Mutating a nanobody against a bleomycin resistance family protein

A proline flanked by two aspartates sits in a loop of the target, a bleomycin resistance family protein from a Gammaproteobacteria bacterium. Hydrophobic side chains and several arginines lie around it.

Target sequence: MATLPTNIEMIDAIVCVSDLSRAVRYYTNVLGFDPPMWTTDDFTSVSLAGHGIYLAQRQQGQPGSWIWVGVGDVRALHDLSAERGAIIRMPPTNCPWALKLHVEDPDGNVLRFGSDPD

Starting nanobody (VHH), numbered sequentially rather than by an antibody scheme: QVQLVESGGALVQPGGSLRLSCAASGFTVSDGAFRWYRQAPGKEREWVAGMNLGGSSTSYEDSVKGRFTISRDDARNTVYLQMNSLKPEDTAVYYCNVYYDETYWGQGTQVTVSS

Here is the predicted structure of the unmutated complex.
């Protein structure tokens, strides 16, 4: 049963970065996000398969955010992103509920990728 | 050309201290996100410590927290890893890593902790 008096169109995180253009290059070139369709001086969106996050250069959002990213194949993602120079914090590590990979951006935000456990 | 050169690796007794240096050229160290990794014989390379672009924030792998400190000297264009209370399990080749416009690695410096 819907519990809100309006349609909810999306929920996207706002990730704090120190330099927007450098962050966009990292997210697109290293992590494989689709490039922004729009940008301002201090704010934009990047997306993966239509799932977006915002990048904010001003002091909006929490520094050091952790974002879960569900993927089909964490090992394939790790191998490609590591080859492209991704900052690997935790290599693919299995646990009972997921195979996990932690990748940082240059500002210390963490993308926590997960796929089905082994 | 971006280059990283590590130095300071040595043989040291358990409980001793070392400071590793990562001298950078071709860019200003304040513009890079730095990480230290290490690789022990027969093991995969592992993340040890990091210093992010967003100010003075740093992070450490659990087994080195409180013993290792990453720092930066902008005047010397150098990043350091201060290693205190060294243990035999800290024995490894230590690598400096930076993301600036792409990722660069140093050649590594050997740290050996042995009684």
């Amino acid at each position: 049963m819907a519990t809100l008096p309006t349609n909810i169109e999306m929920i996207d995180a706002i990730v704090c970065v120190s330099d927007l253009s450098r962050a966009v290059r990292y997210y697109t070139n290293v992590l494989g996000f689709d490039p922004p369709m729009w940008t301002t001086d201090d704010f934009t969106s990047v997306s993966l398969a239509g799932h977006g996050i915002y990048l904010a250069q001003r002091q909006q959002g929490q520094p050091g955010s952790w974002i879960w990213v569900g993927v089909g194949d964490v090992r394939a993602l790790h191998d490609l992103s590591a080859e492209r120079g991704a900052i690997i914090r935790m290599p693919p590590t299995n646990c009972p509920w997921a195979l996990k990979l932690h990748v940082e951006d240059p500002d210390g935000n963490v993308l926590r990728f997960g796929s089905d456990p082994d | 050309q971006v280059q990283l050169v590590e130095s300071g690796g040595a043989l040291v007794q358990p409980g001793g201290s070392l400071r590793l240096s990562c001298a950078a050229s071709g860019f200003t160290v304040s513009d890079g996100a730095f990480r230290w990794y290490r690789q022990a014989p027969g093991k995969e390379r592992e993340w040890v410590a990091g210093m992010n672009l967003g100010g003075s924030s740093t992070s450490y792998e659990d087994s080195v927290k409180g013993r290792f400190t990453i720092s930066r000297d902008d005047a010397r264009n150098t990043v350091y890893l201060q290693m205190n209370s060294l243990k035999p399990e800290d024995t490894a080749v230590y690598y400096c890593n930076v993301y600036y416009d792409e990722t660069y690695w140093g050649q590594g410096t050997q740290v050996t902790v042995s009684s």

All structures and outcomes here come from a model's predictions of the interface, not from measurement. Each design mutates the parent sequence, meaning the best one so far.

The first design makes Y99L in CDR3, where the tyrosine rests against the target's Y26, I87 and P106. The modelled interaction gets much weaker. No reliable binding position emerges, probably because leucine cannot cover this hydrophobic patch as tyrosine does.

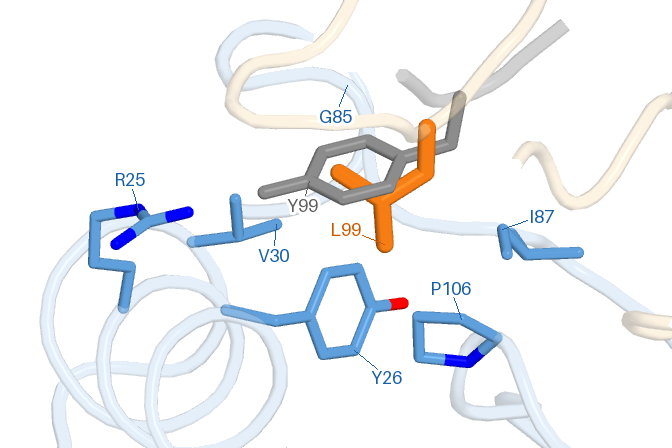
Y99L near target Y26, I87 and P106, with the old side chain gray, the new one orange and target residues blue. Each close-up shows one of several predicted models, with close polar atoms joined by dashes; only those that persist from model to model count as bonds in the text.

R35S+L53Y replaces a CDR1 arginine that meets target I87 and salt-bridges E104, and a CDR2 leucine lying against target R22 and P106. It underperforms badly in silico and cannot be placed with confidence. The lost salt bridge is a plausible cause, though either mutation could be responsible.

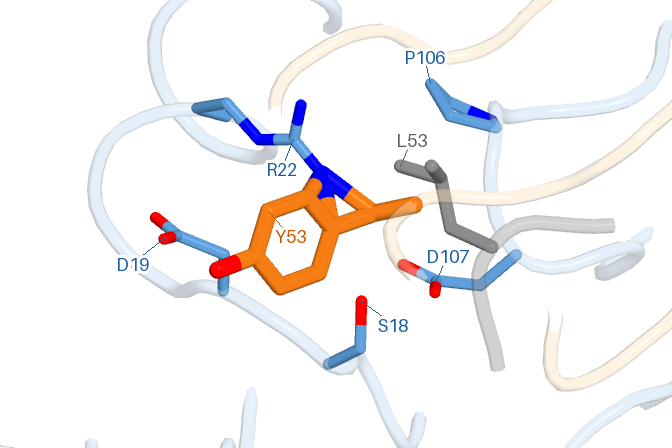
L53Y beside target R22, P106 and D107.

In N52D+Y100F, the CDR2 asparagine originally touches target D107, and the CDR3 tyrosine has a backbone hydrogen bond with target R22. The result is a far weaker modelled interaction with no dependable pose. An acid beside D107 may be repelled, but its effect is not separated from that of Y100F.

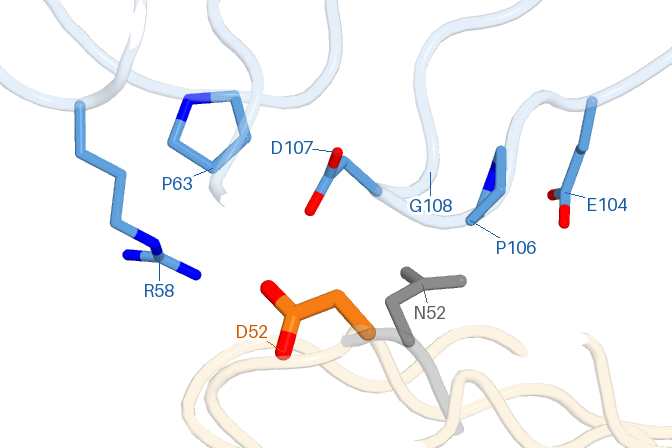
N52D near target P106, D107 and G108.

L53W enlarges the leucine that contacts target R22 and P106. This design outperforms the parent sequence in silico and takes its place. Tryptophan keeps both contacts and the main-chain hydrogen bond to P106, so its broad ring may simply cover the same surface more fully.

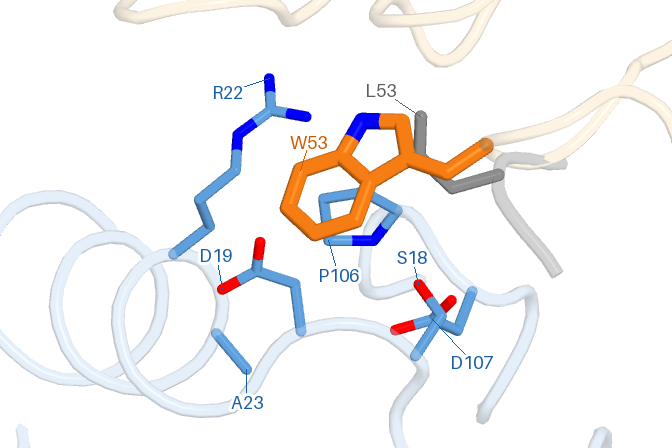
L53W with target S18, R22 and P106.

N52E+Y100F alters the asparagine, now hydrogen-bonded to the backbone of target D107 and G108, and the tyrosine linked to target R22. In silico it underperforms by a wide margin. The pose is uncertain, which again suggests that an acid suits this acidic loop poorly, although both designs tested here share Y100F.

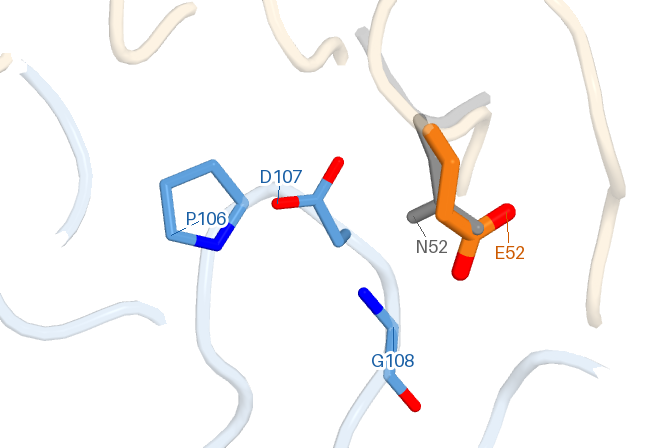
N52E alongside target P106, D107 and G108.

D31P+G54D+Y100D changes binder D31 and Y100, each joined to target R22 by a backbone hydrogen bond, and G54, which has no lasting contact. The modelled interaction gets stronger, and all three mutations carry forward. D100 forms a salt bridge with R22, while P31 only grazes target S18 and R22, and D54 still lacks a partner. The nanobody also shifts: its S30 gains a backbone hydrogen bond with R22, its A33 trades packing against target P106 for a main-chain bond and contact with D107, and its N52 leaves D107. The new charge pair is a likely contributor, but so is the shift.

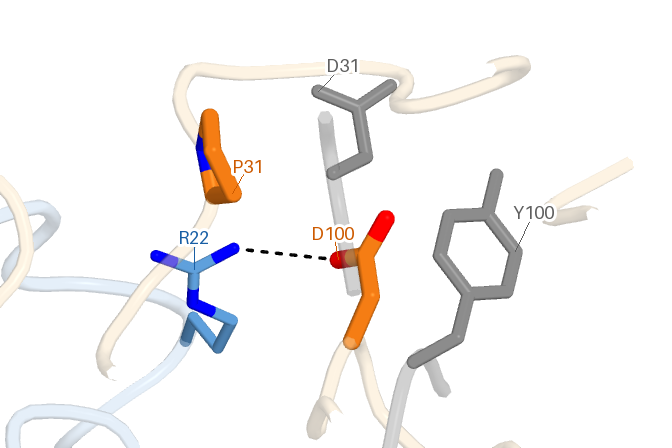
Y100D and D31P around target R22.

R35Y+S59A+Y99V replaces the arginine paired with target E104, a CDR2 serine skimming target R89, and the tyrosine on the hydrophobic patch. The design underperforms severely in silico. No trustworthy pose remains, perhaps because both the salt bridge and the tyrosine's packing are given up.

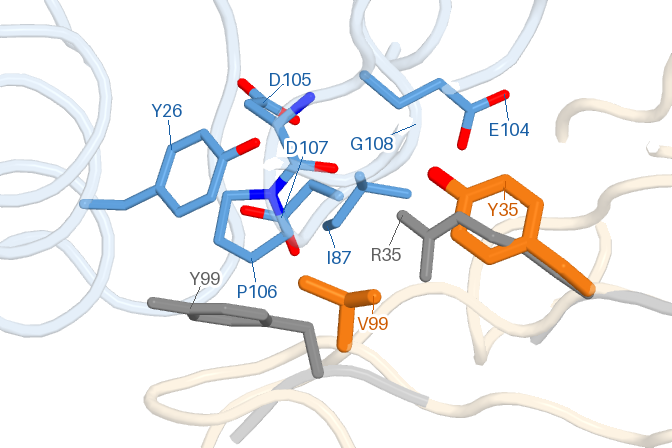
R35Y and Y99V laid onto the parent's pose, near target Y26, I87, E104 and P106.

V29H+W53T mutates a CDR1 valine brushing target D19 and R22, and the tryptophan now lying against target S18, R58, P63 and D107. The modelled interaction is essentially unchanged, so the parent sequence stays. H29 hydrogen-bonds to R22, and T53 keeps S18 while hydrogen-bonding to D107. These polar gains may offset the lost packing.

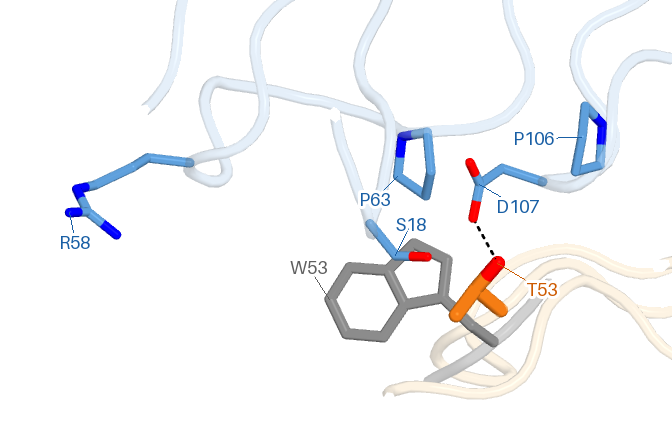
W53T among target S18, R58, P63 and D107.

S57D+Y99K changes a CDR2 serine at the edge of target P63, along with the tyrosine covering target Y26, I87 and P106. It underperforms in silico. D57 only skims target P63 and G64, and K99 keeps Y26 and I87 but loses P106, while binder S30 gains a hydrogen bond to target S18. Lysine's carbon chain seems only a partial substitute for the ring.

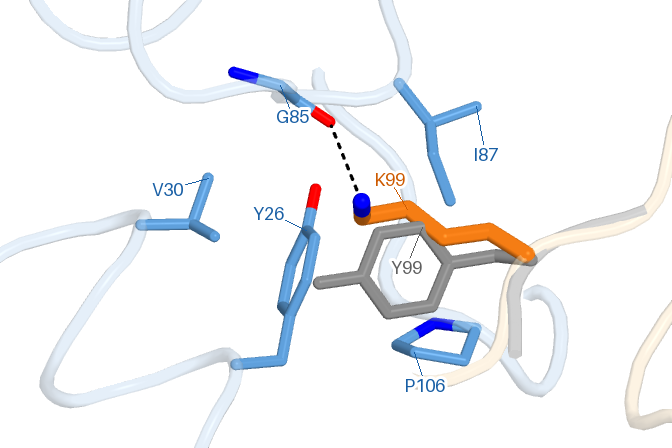
Y99K near target Y26, I87 and P106.

S57Y+T103S takes that same serine and a CDR3 threonine in faint contact with target G85. A stronger modelled interaction makes this the new parent sequence. Y57 lies against target P63 and G64, whereas S103 merely brushes target I87. Aromatic rings pack well on proline and glycine, making Y57 the likelier contributor, though neither mutation is tested alone.

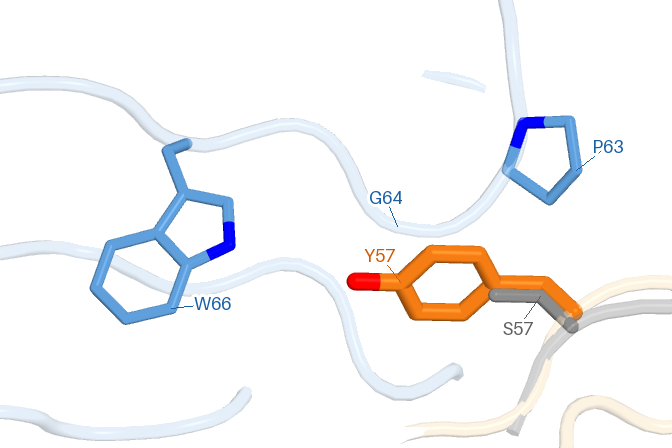
S57Y beside target P63, G64 and W66.

P31A+R35N+Y57Q replaces the proline grazing target S18 and R22, the arginine holding target E104 and the backbone of D105 and P106, and the tyrosine on target P63 and G64. The modelled interaction weakens sharply, leaving no convincing pose. Asparagine is probably too short to keep the arginine's bonds, and losing the ring may add to the cost.

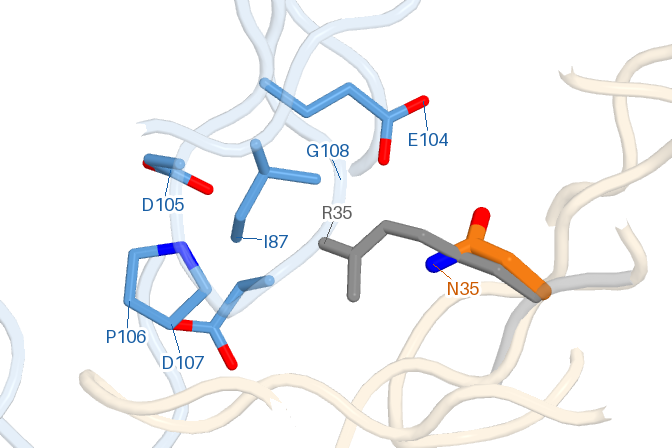
R35N laid onto the parent's pose, with target I87, E104, D105 and P106.

S30D+S59D puts acids in place of serines that hydrogen-bond to target R58 and R89, respectively. It performs about level in silico and is not kept. Both bonds become salt bridges, and binder W47 gains a hydrogen bond to target E104. The contacts do not explain the lack of benefit.

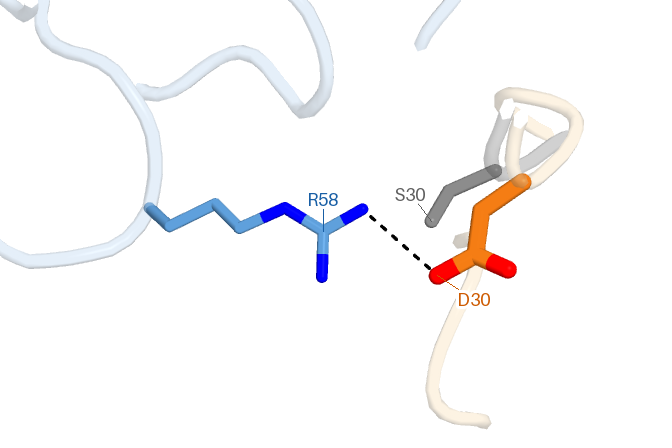
S30D next to target R58.

P31S+R35I exchanges the proline near target S18 and R22 and the arginine bonded to target E104. This pair greatly underperforms in silico, with no reliable placement. Isoleucine could in principle pack against target I87, so the arginine's charge and hydrogen bonds may be what is missed.

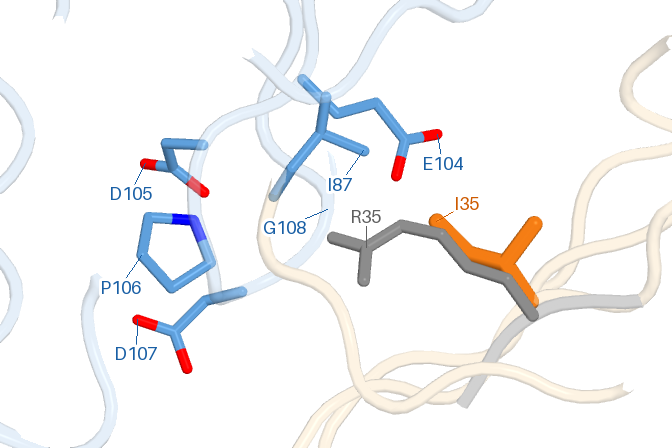
R35I laid onto the parent's pose, beside target I87, E104 and D105.

S30T+S59K+Y99F alters the serines bonded to target R58 and R89 and removes the hydroxyl from the tyrosine on the hydrophobic patch. The modelled interaction gets far weaker. Yet F99 keeps the tyrosine's partners, T30 meets target S18, and binder V29 gains contact with target R22. Both serines' side-chain bonds vanish, however, and K59 sits loosely beside the like-charged R89. Those changes or the missing hydroxyl could be responsible.

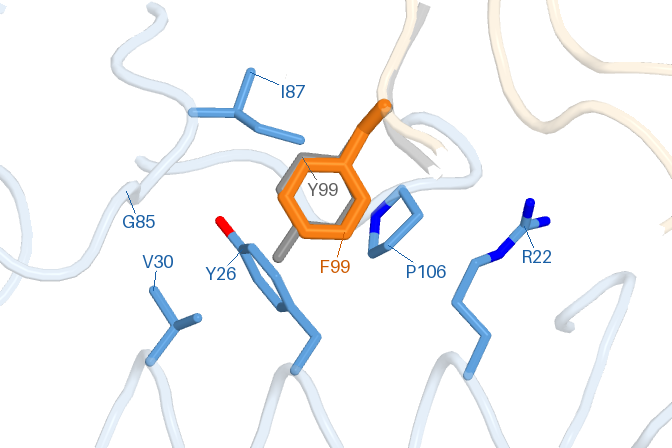
Y99F with target Y26, I87 and P106.

A33M+R35S+W53S enlarges the alanine tucked against target P106 and D107, and shrinks both the arginine at target E104 and the tryptophan now covering target C16, V17, S18 and D107. It underperforms heavily in silico, and its pose is unresolved. Crowding, lost bonds and lost packing are all plausible causes.

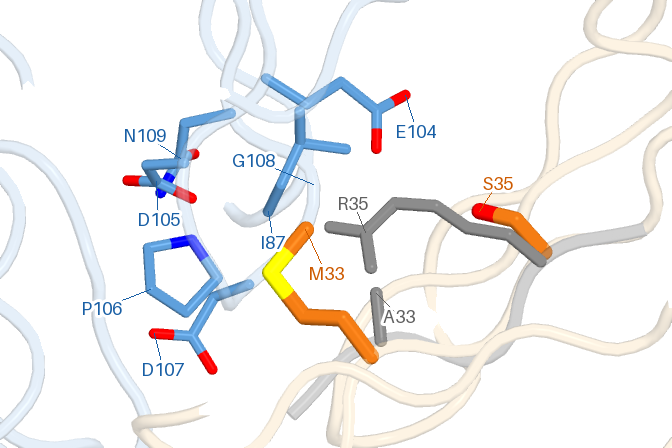
R35S and A33M laid onto the parent's pose, near target E104, P106 and D107.

Y99W+D100Y swaps the tyrosine on the hydrophobic patch and the aspartate paired with target R22. Here the modelled interaction gets weaker. W99 keeps the patch and also reaches R22, but Y100 hardly touches that arginine. The extra packing apparently does not repay the lost salt bridge, though tryptophan itself may fit less well.

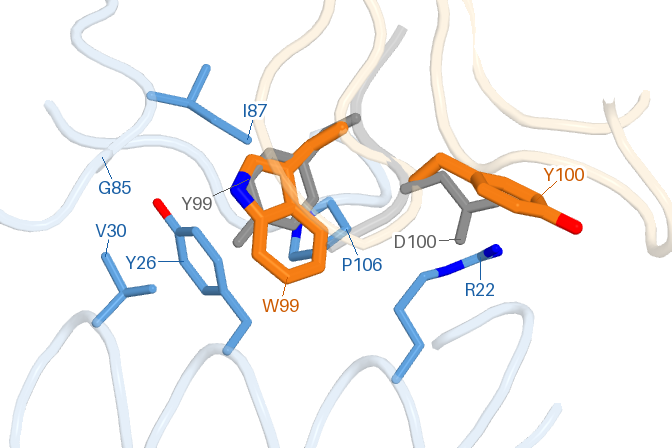
Y99W and D100Y among target R22, Y26, I87 and P106.

The best design overall is D31P+L53W+G54D+S57Y+Y100D+T103S, which far outperforms the starting nanobody in silico and has a confidently predicted interface.

Its sequence: QVQLVESGGALVQPGGSLRLSCAASGFTVSPGAFRWYRQAPGKEREWVAGMNWDGSYTSYEDSVKGRFTISRDDARNTVYLQMNSLKPEDTAVYYCNVYDDESYWGQGTQVTVSS

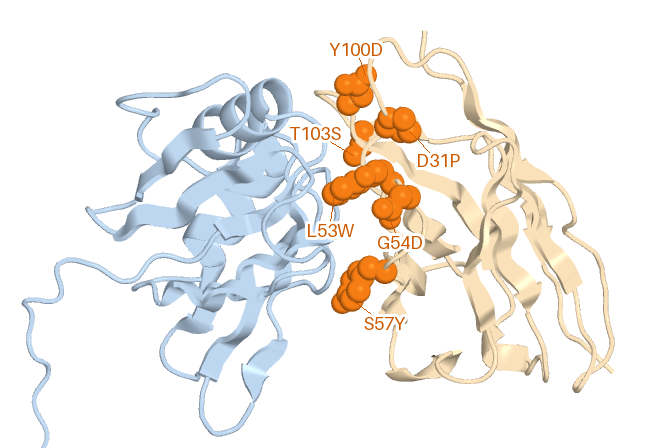
The whole final complex, with the target pale blue, the binder pale orange and mutated side chains as orange spheres.

Against this target, the predictions favor a binder that holds the P106 loop through an arginine at position 35, paired with target E104, and a tyrosine at 99, covering target Y26, I87 and P106. Every design replacing either underperforms in silico, although only Y99L is tested alone. Binder A33 adds a main-chain bond to the loop, while framework residues Y37 and W47 meet target I88 and R89.

Around that core, the predictions favor tryptophan at binder position 53, near target S18, and tyrosine at 57, over target P63 and G64, though threonine at 53 holds level when paired with V29H. Acids suit the target's helical arginines, with binder D100 facing R22 and D101 facing R25, whereas extra acids facing target R58 and R89 bring no clear gain. On the less certain evidence of combined mutations, the predictions argue against an acid at binder position 52, near the acidic loop, and a positive charge at 59, beside target R89.